Mutating a minibinder against a Leptospira DUF3630 protein

The target is a DUF3630 family protein from Leptospira, or possibly one domain of it.

Target sequence: MLNKYMEVIISSKSDLVTFNLVAKLLLQNFEIEFISKTNGLDQSYYDFIFQKNKYTLHREHFIGISLLYEIENEDIVQLVKKIKNNILE

Starting binder sequence: GLSPEEKKRAEEVEELAKKVAKKVRKEPAFKTPEGAKEAHNLLRKALERMIADPSIPLTASAVVREMIKKVKNPEYKKALEKVLKEVEKEE

Backbone model:
């Protein structure tokens, strides 16, 4: 049995301006800090810990902006809804 | 620069690659941060190859086959082979 990772797509946009807005909304709505930030031309990976679990905010050209994680919880679901309501697709 | 025909092909390959990306990312192997990075890199290589070679058909199965040619990790290869079979059934 491999992993139980899940992906939720936040936006189909993949530009850095939109990505930075999503990252800012994460910081503003939860007491988190990014423990790892990787930015490239085509991809970005920002890792954070929330309620003792690791999440990765991912940006790449073909999918857009998504959140990758193993542990589902209701607070993350509501955060994603809030972020989607605050950005343009 | 690119001709109108080359620009059109690049756009068609781009849209096709986006559709394939969604199918590939459904596989558990590609949902980890490391797997997602690899899927992106393989798909980028497939897109570049298909734009450069007009003899490659504009199909989802062709995209996946190009990804399989470049993959080195057996786990990712097995996952892509599963995607290939699924895509071929839909075609």
């Amino acid at each position: 049995m491999l992993n139980k990772y899940m992906e939720v797509i936040i936006s189909s946009k993949s530009d850095l301006v939109t990505f930075n807005l999503v990252a800012k909304l994460l910081l503003q709505n939860f007491e988190i800090e990014f423990i790892s930030k990787t930015n490239g031309l085509d991809q970005s990976y920002y890792d954070f810990i929330f309620q003792k679990n690791k999440y990765t905010l991912h940006r790449e050209h073909f999918i857009g902006i998504s959140l990758l994680y193993e542990i589902e919880n209701e607070d993350i679901v509501q955060l994603v809804k809030k972020i989607k309501n605050n950005i343009l697709e | 620069g690119l001709s109108p025909e080359e620009k059109k092909r690049a756009e068609e390959v781009e849209e096709l690659a986006k559709k394939v990306a969604k199918k590939v990312r459904k596989e558990p192997a590609f949902k980890t941060p490391e797997g997602a990075k690899e899927a992106h890199n393989l798909l980028r290589k497939a897109l570049e190859r298909m734009i450069a070679d007009p003899s490659i058909p504009l199909t989802a199965s062709a995209v996946v086959r190009e990804m399989i040619k470049k993959v080195k990790n057996p786990e990712y290869k097995k996952a892509l082979e599963k995607v290939l079979k699924e895509v071929e059934k839909e075609e």

Every structure and binding change here comes from a computer prediction, and none is measured at the bench.

1. We begin with E14D, in the binder's first helix, and predicted binding is stronger. Both side chains lie against target H61 and hydrogen-bond to it. Binder K18 now also reaches H61, and binder H40 meets target D42, so perhaps the shorter acid lets the surfaces settle closer. This mutant becomes the template, the design on which we build.

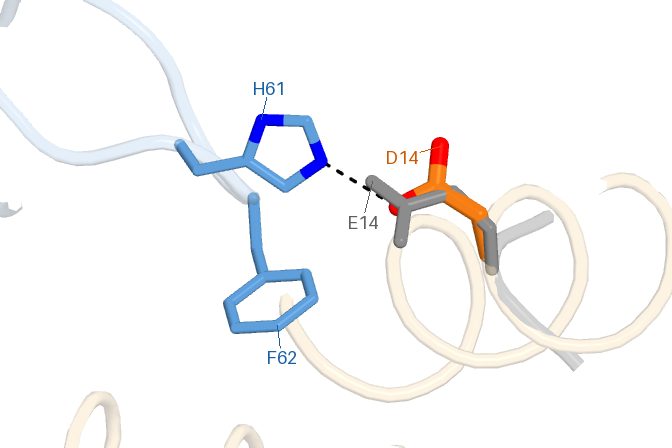
E14D beside target H61 and F62, with the old side chain gray, the new one orange and target residues blue. Each close-up shows one of several predicted models, with close polar atoms joined by dashes; some don't hold up in repeat predictions, and the text doesn't count them.

2. Adding A36H and L43W, both in the second helix, is predicted to be very damaging. Binder A36 only grazes target Q43, Y45, H58 and L68, while binder L43 rests on target F62. Either larger ring might crowd the interface, but the mutant has no reliable placement to confirm that.

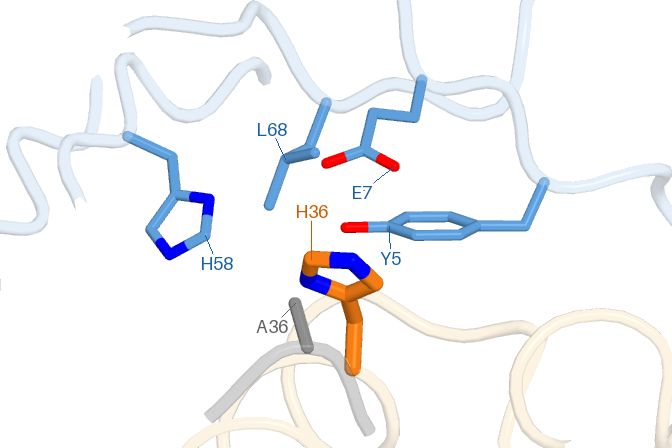
A36H with target Y5, E7, H58 and L68.

3. With D14V and the second-helix mutation K37H, the binder comes out far behind in the prediction. Valine cannot make aspartate's hydrogen bond to target H61. Histidine touches target Q43 and Y45 but lacks the backbone hydrogen bond linking K37 to Y45. Either polar loss could contribute.

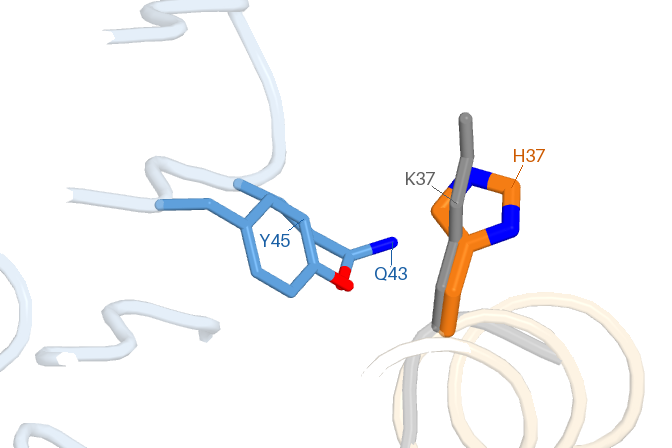
K37H with target Q43 and Y45.

4. K37Q with L43G is expected to hurt badly. No dependable complex emerges, so we reason from the template, where these positions contact target Y45 and F62, respectively. Glycine removes leucine's hydrophobic cover for F62 and may loosen the helix, though we cannot separate its effect from glutamine's.

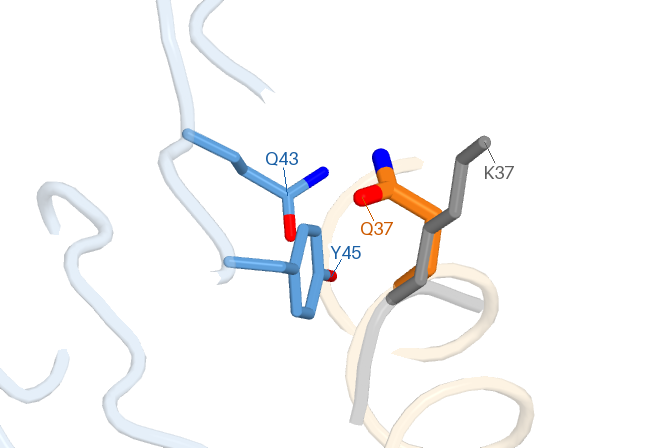
K37Q near target Q43 and Y45, with the mutant overlaid on the template's pose.

5. Next come K31F, in the loop between the first two helices, and R44I, in the second helix: predicted binding is much weaker. In the template, K31 lies against target Y5, while R44 covers target F62 and forms a salt bridge with target D42. Isoleucine cannot pair with that acid, a plausible cost, although the mutant's position is uncertain.

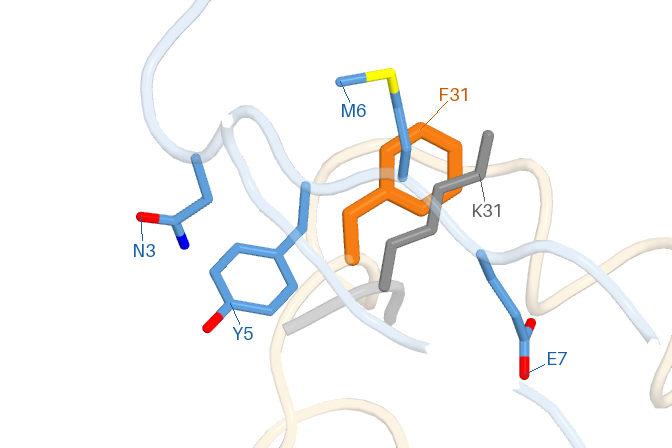
K31F with target N3, Y5, M6 and E7.

6. Combining P33V, at the start of the second helix, with R44S is expected to hurt. Proline sits against target Y5 and T56, whereas valine meets target Y45 instead. Serine gives up the salt bridge to target D42 and scarcely reaches F62. A new backbone hydrogen bond between binder K31 and target Y5 apparently fails to compensate.

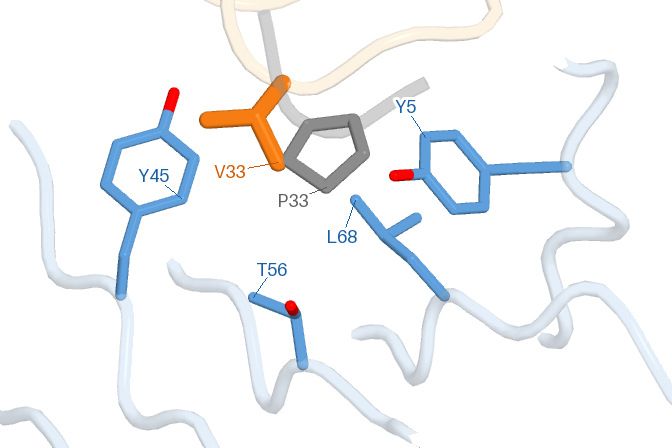
P33V with target Y5, Y45, T56 and L68.

7. K18Y, in the first helix, together with P33A is predicted to destabilize the complex greatly. The original lysine lies along target H61 and F62, and the proline against target Y5 and T56. Tyrosine may fit poorly, or alanine may lack the shape and rigidity of proline's ring; the modelled complex is too uncertain to tell.

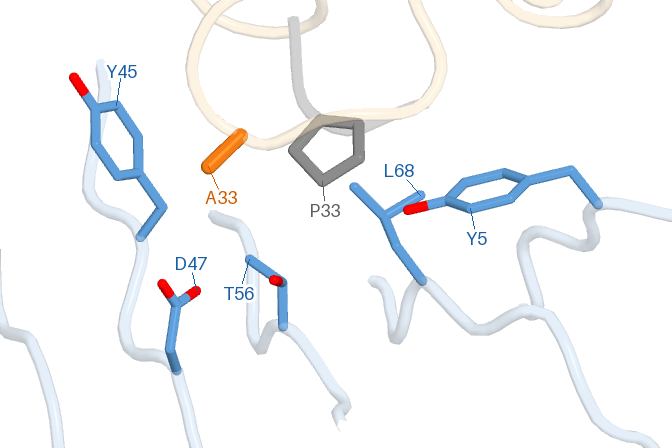
P33A with target Y5, Y45, D47, T56 and L68.

8. The loop mutation P28Y, paired with K37I, is predicted to be tolerated, with no clear gain. Tyrosine only brushes target N3 and Y5, losing proline's backbone hydrogen bond to N3. Isoleucine loses the one to target Y45 but rests against Y45 and Q43. Those bonds therefore seem dispensable in this combination. We keep the template.

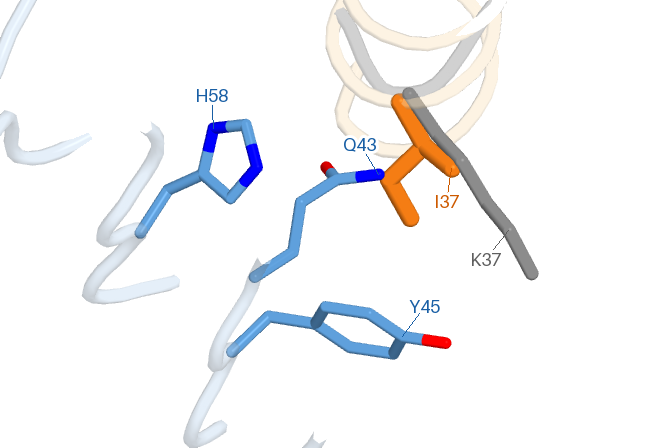
K37I with target Q43, Y45 and H58.

9. The mutant carrying L43M and R44Y comes out behind in the prediction. Both new side chains still contact target F62, but the salt bridge to target D42 is gone. This suggests that position 44 contributes charge as well as packing, though methionine may share the blame.

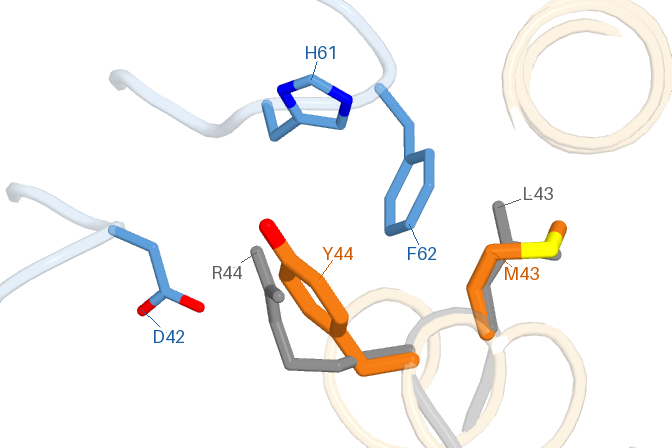
R44Y and L43M with target D42, H61 and F62.

10. S3T, near the binder's amino terminus, leaves predicted binding about the same. Neither serine nor threonine makes a lasting contact with the target, and the mutation is not kept.

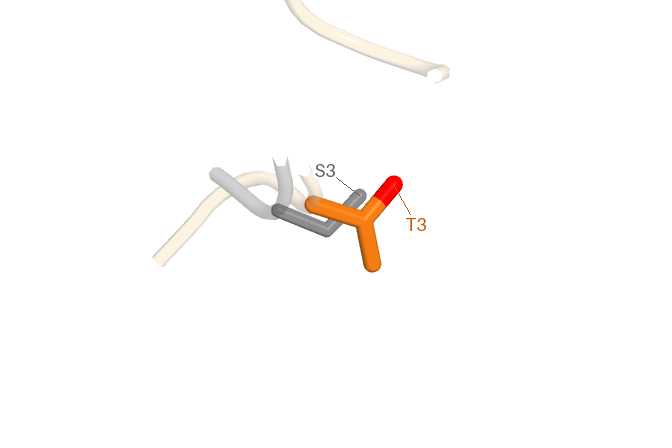
S3T, with no target residue near enough to show.

11. With K37R and H40G, both in the second helix, the binder comes out ahead in the prediction. Arginine stays against target Y45, while the backbone hydrogen bond at this position switches to target Q43. Glycine surrenders histidine's hydrogen bond to target E60 and most of its contact with D42, Q43 and F62. Binder R25 also loses its salt bridge to E60. These losses do not explain a gain; arginine may fit better, or removing histidine may relieve crowding. Both mutations enter the template.

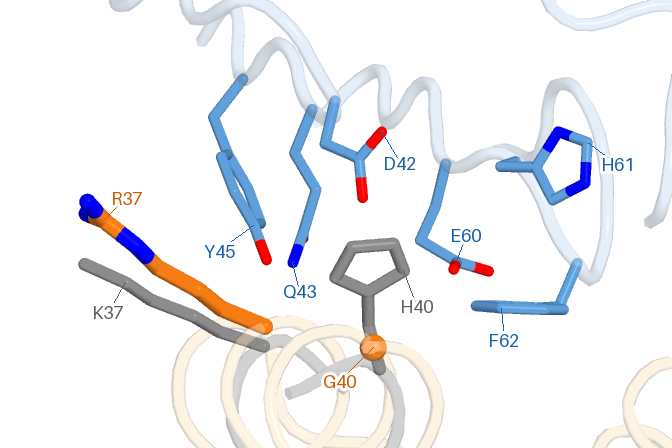
H40G and K37R with target D42, Q43, Y45, E60, H61 and F62.

12. R25L, in the first helix, plus R44W is predicted to be severely damaging. In the template, R25 pairs with target E7 and leans on I63, while R44 pairs with target D42. Neither replacement can form a salt bridge, and tryptophan adds bulk. Any of this could matter, as the mutant cannot be placed reliably.

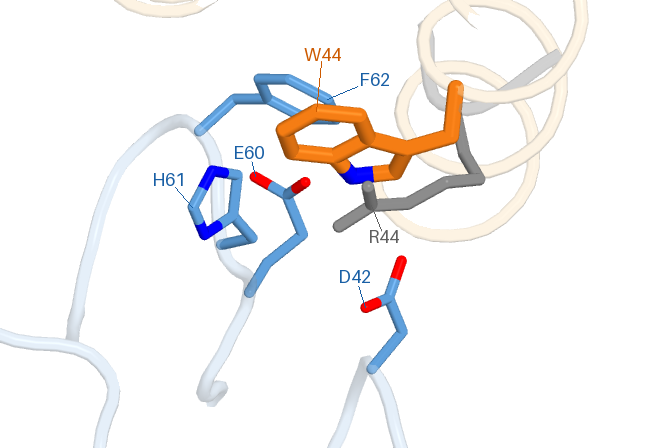
R44W near target D42, E60, H61 and F62, with the mutant overlaid on the template's pose.

13. Predicted binding is far weaker with K22G, in the first helix, and P33L. Binder K22 hardly reaches target I63, so any cost of glycine may lie in helix stability. Leucine replaces the compact proline seated on target Y5 and T56. There is no trustworthy arrangement from which to read new contacts.

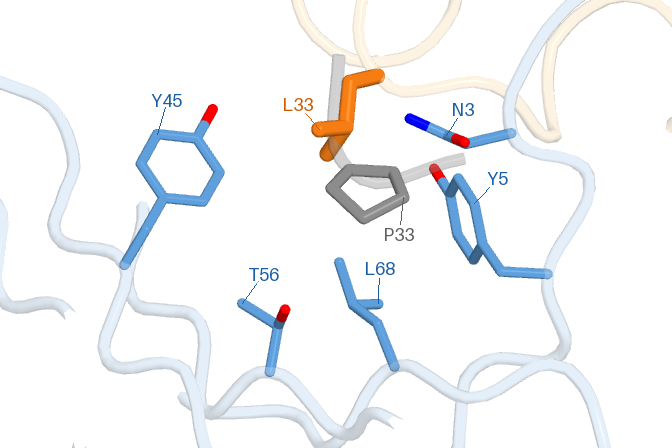
P33L with target N3, Y5, Y45, T56 and L68.

14. On its own, R25M comes out level in the prediction. Methionine loses the salt bridge to target E7 but lies against E7 and I63, and binder K31 now touches E7 too. A long, flexible side chain seems sufficient here, so lost charge at position 25 alone is unlikely to explain mutant 12. The template keeps arginine.

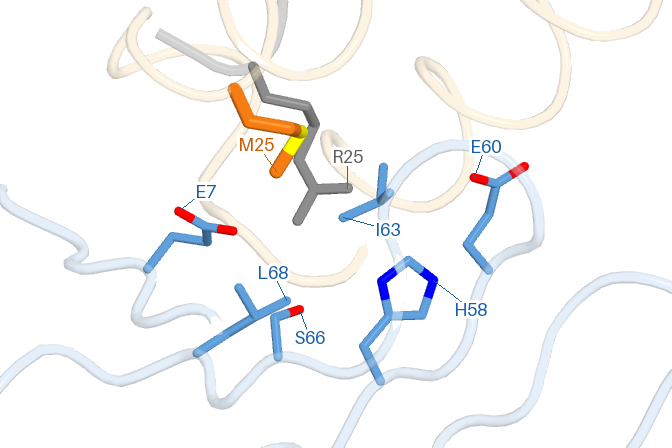
R25M with target E7, H58, E60, I63, S66 and L68.

15. Together, K18L and P33I are expected to hurt greatly. The binder adopts a different pose: position 18 leaves target F62 and contacts target D15 and H61, while position 33 leaves target Y5 and T56 and merely skims I63. Hydrophobic character alone seems insufficient to preserve the original fit.

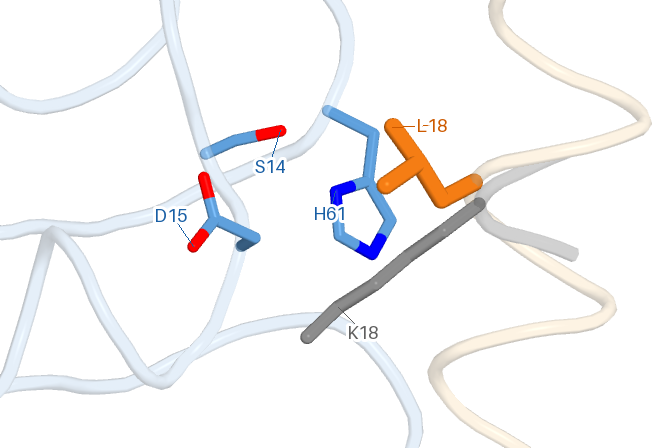
K18L near target S14, D15 and H61, with the old binder overlaid on the new pose.

16. Pairing K31F with R37W is predicted to destabilize the complex severely. Aromatic rings replace the flexible, positively charged side chains that lie against target Y5 and Y45. Rigid rings may be harder to accommodate beside these tyrosines, but no convincing pose lets us check.

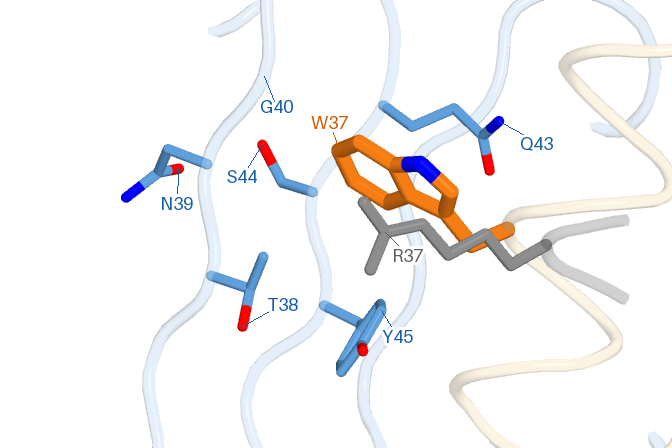
R37W with target T38, N39, G40, Q43, S44 and Y45.

17. I51V, in the second helix, with K78A, in the fourth, is predicted to be advantageous. Neither position has a persistent target contact before or after, so direct contacts do not explain the gain. An effect on the binder's own packing or helix stability is possible. Both mutations join the template.

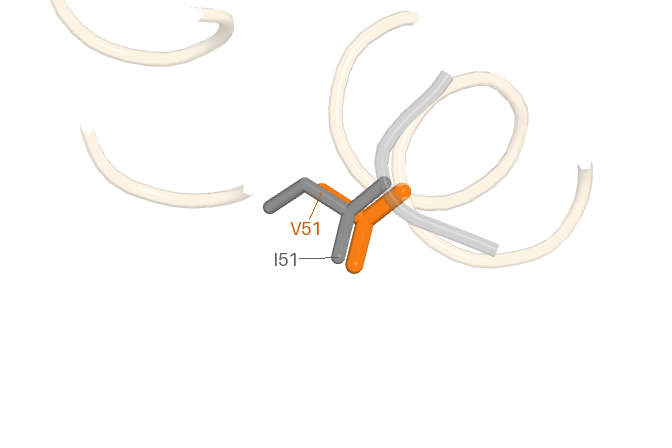
I51V, with no target residue near enough to show.

18. With E27D in the loop and A39R in the second helix, predicted binding is essentially unchanged. Neither original residue steadily engages the target, nor does the aspartate, but arginine forms salt bridges with target E7 and E60. Meanwhile, binder R25 trades its hydrogen bond to target S66 for one to the E7 backbone, and binder P33 loses target T56. Gains and losses may cancel, and the template stands.

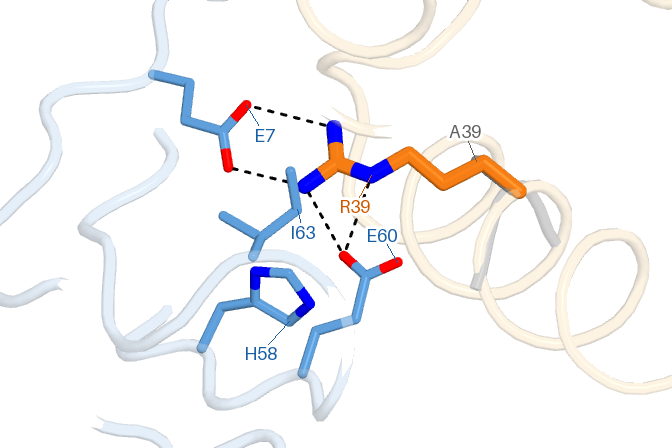
A39R with target E7, H58, E60 and I63.

19. K31W alone makes predicted binding much weaker. Tryptophan retains contact with target Y5 and adds target L2, yet binder R25 and P28 lose their hydrogen bonds to target S66 and N3, and binder P33 leaves target T56. The large ring probably shifts the loop and its neighbors, a reading consistent with both K31F mutants. We keep lysine.

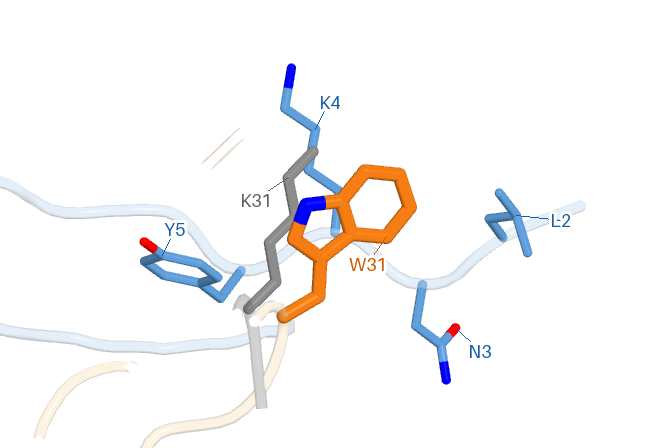
K31W near target L2, N3, K4 and Y5, with the old binder overlaid on the new pose.

The best design is mutant 17, carrying E14D, K37R, H40G, I51V and K78A. Its predicted binding is much stronger than the starting binder's, and its interface is modelled with confidence.

Final binder sequence: GLSPEEKKRAEEVDELAKKVAKKVRKEPAFKTPEGAREAGNLLRKALERMVADPSIPLTASAVVREMIKKVKNPEYKAALEKVLKEVEKEE

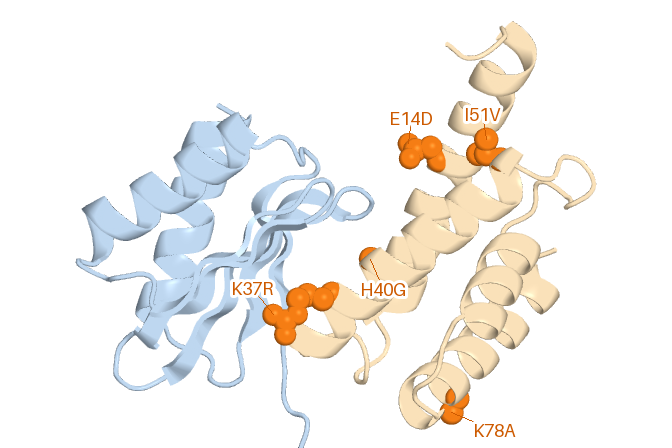
The whole final complex, with the target pale blue, the binder pale orange and side chains that differ from the start as orange spheres.

So what does this target want? The predictions favor a binder that surrounds target F62 with nonpolar surface, supplied by small A17 and A21, leucines 43 and 47, and the long side chains of K18 and R44. Polar partners border that patch. Binder D14 hydrogen-bonds to target H61, and aspartate over glutamate is the only gain traced to a single mutation. Binder N41 hydrogen-bonds to target Q43, and binder R44 pairs with target D42.

Around target Y5, the predictions favor flexible K31 and compact P33, with T32 also in contact. Binder position 37 lies against target Y45, and arginine there does best, in company with glycine at 40. Position 25 accepts a long side chain, arginine or methionine, against target E7 and I63.

The predictions argue against an aromatic ring at binder position 31, and against replacing P33, L43 or R44, although those three are only ever changed alongside another residue. Extra contacts are no guarantee either: a new salt bridge or a larger ring may bring no predicted benefit when it disturbs the fit of its neighbors.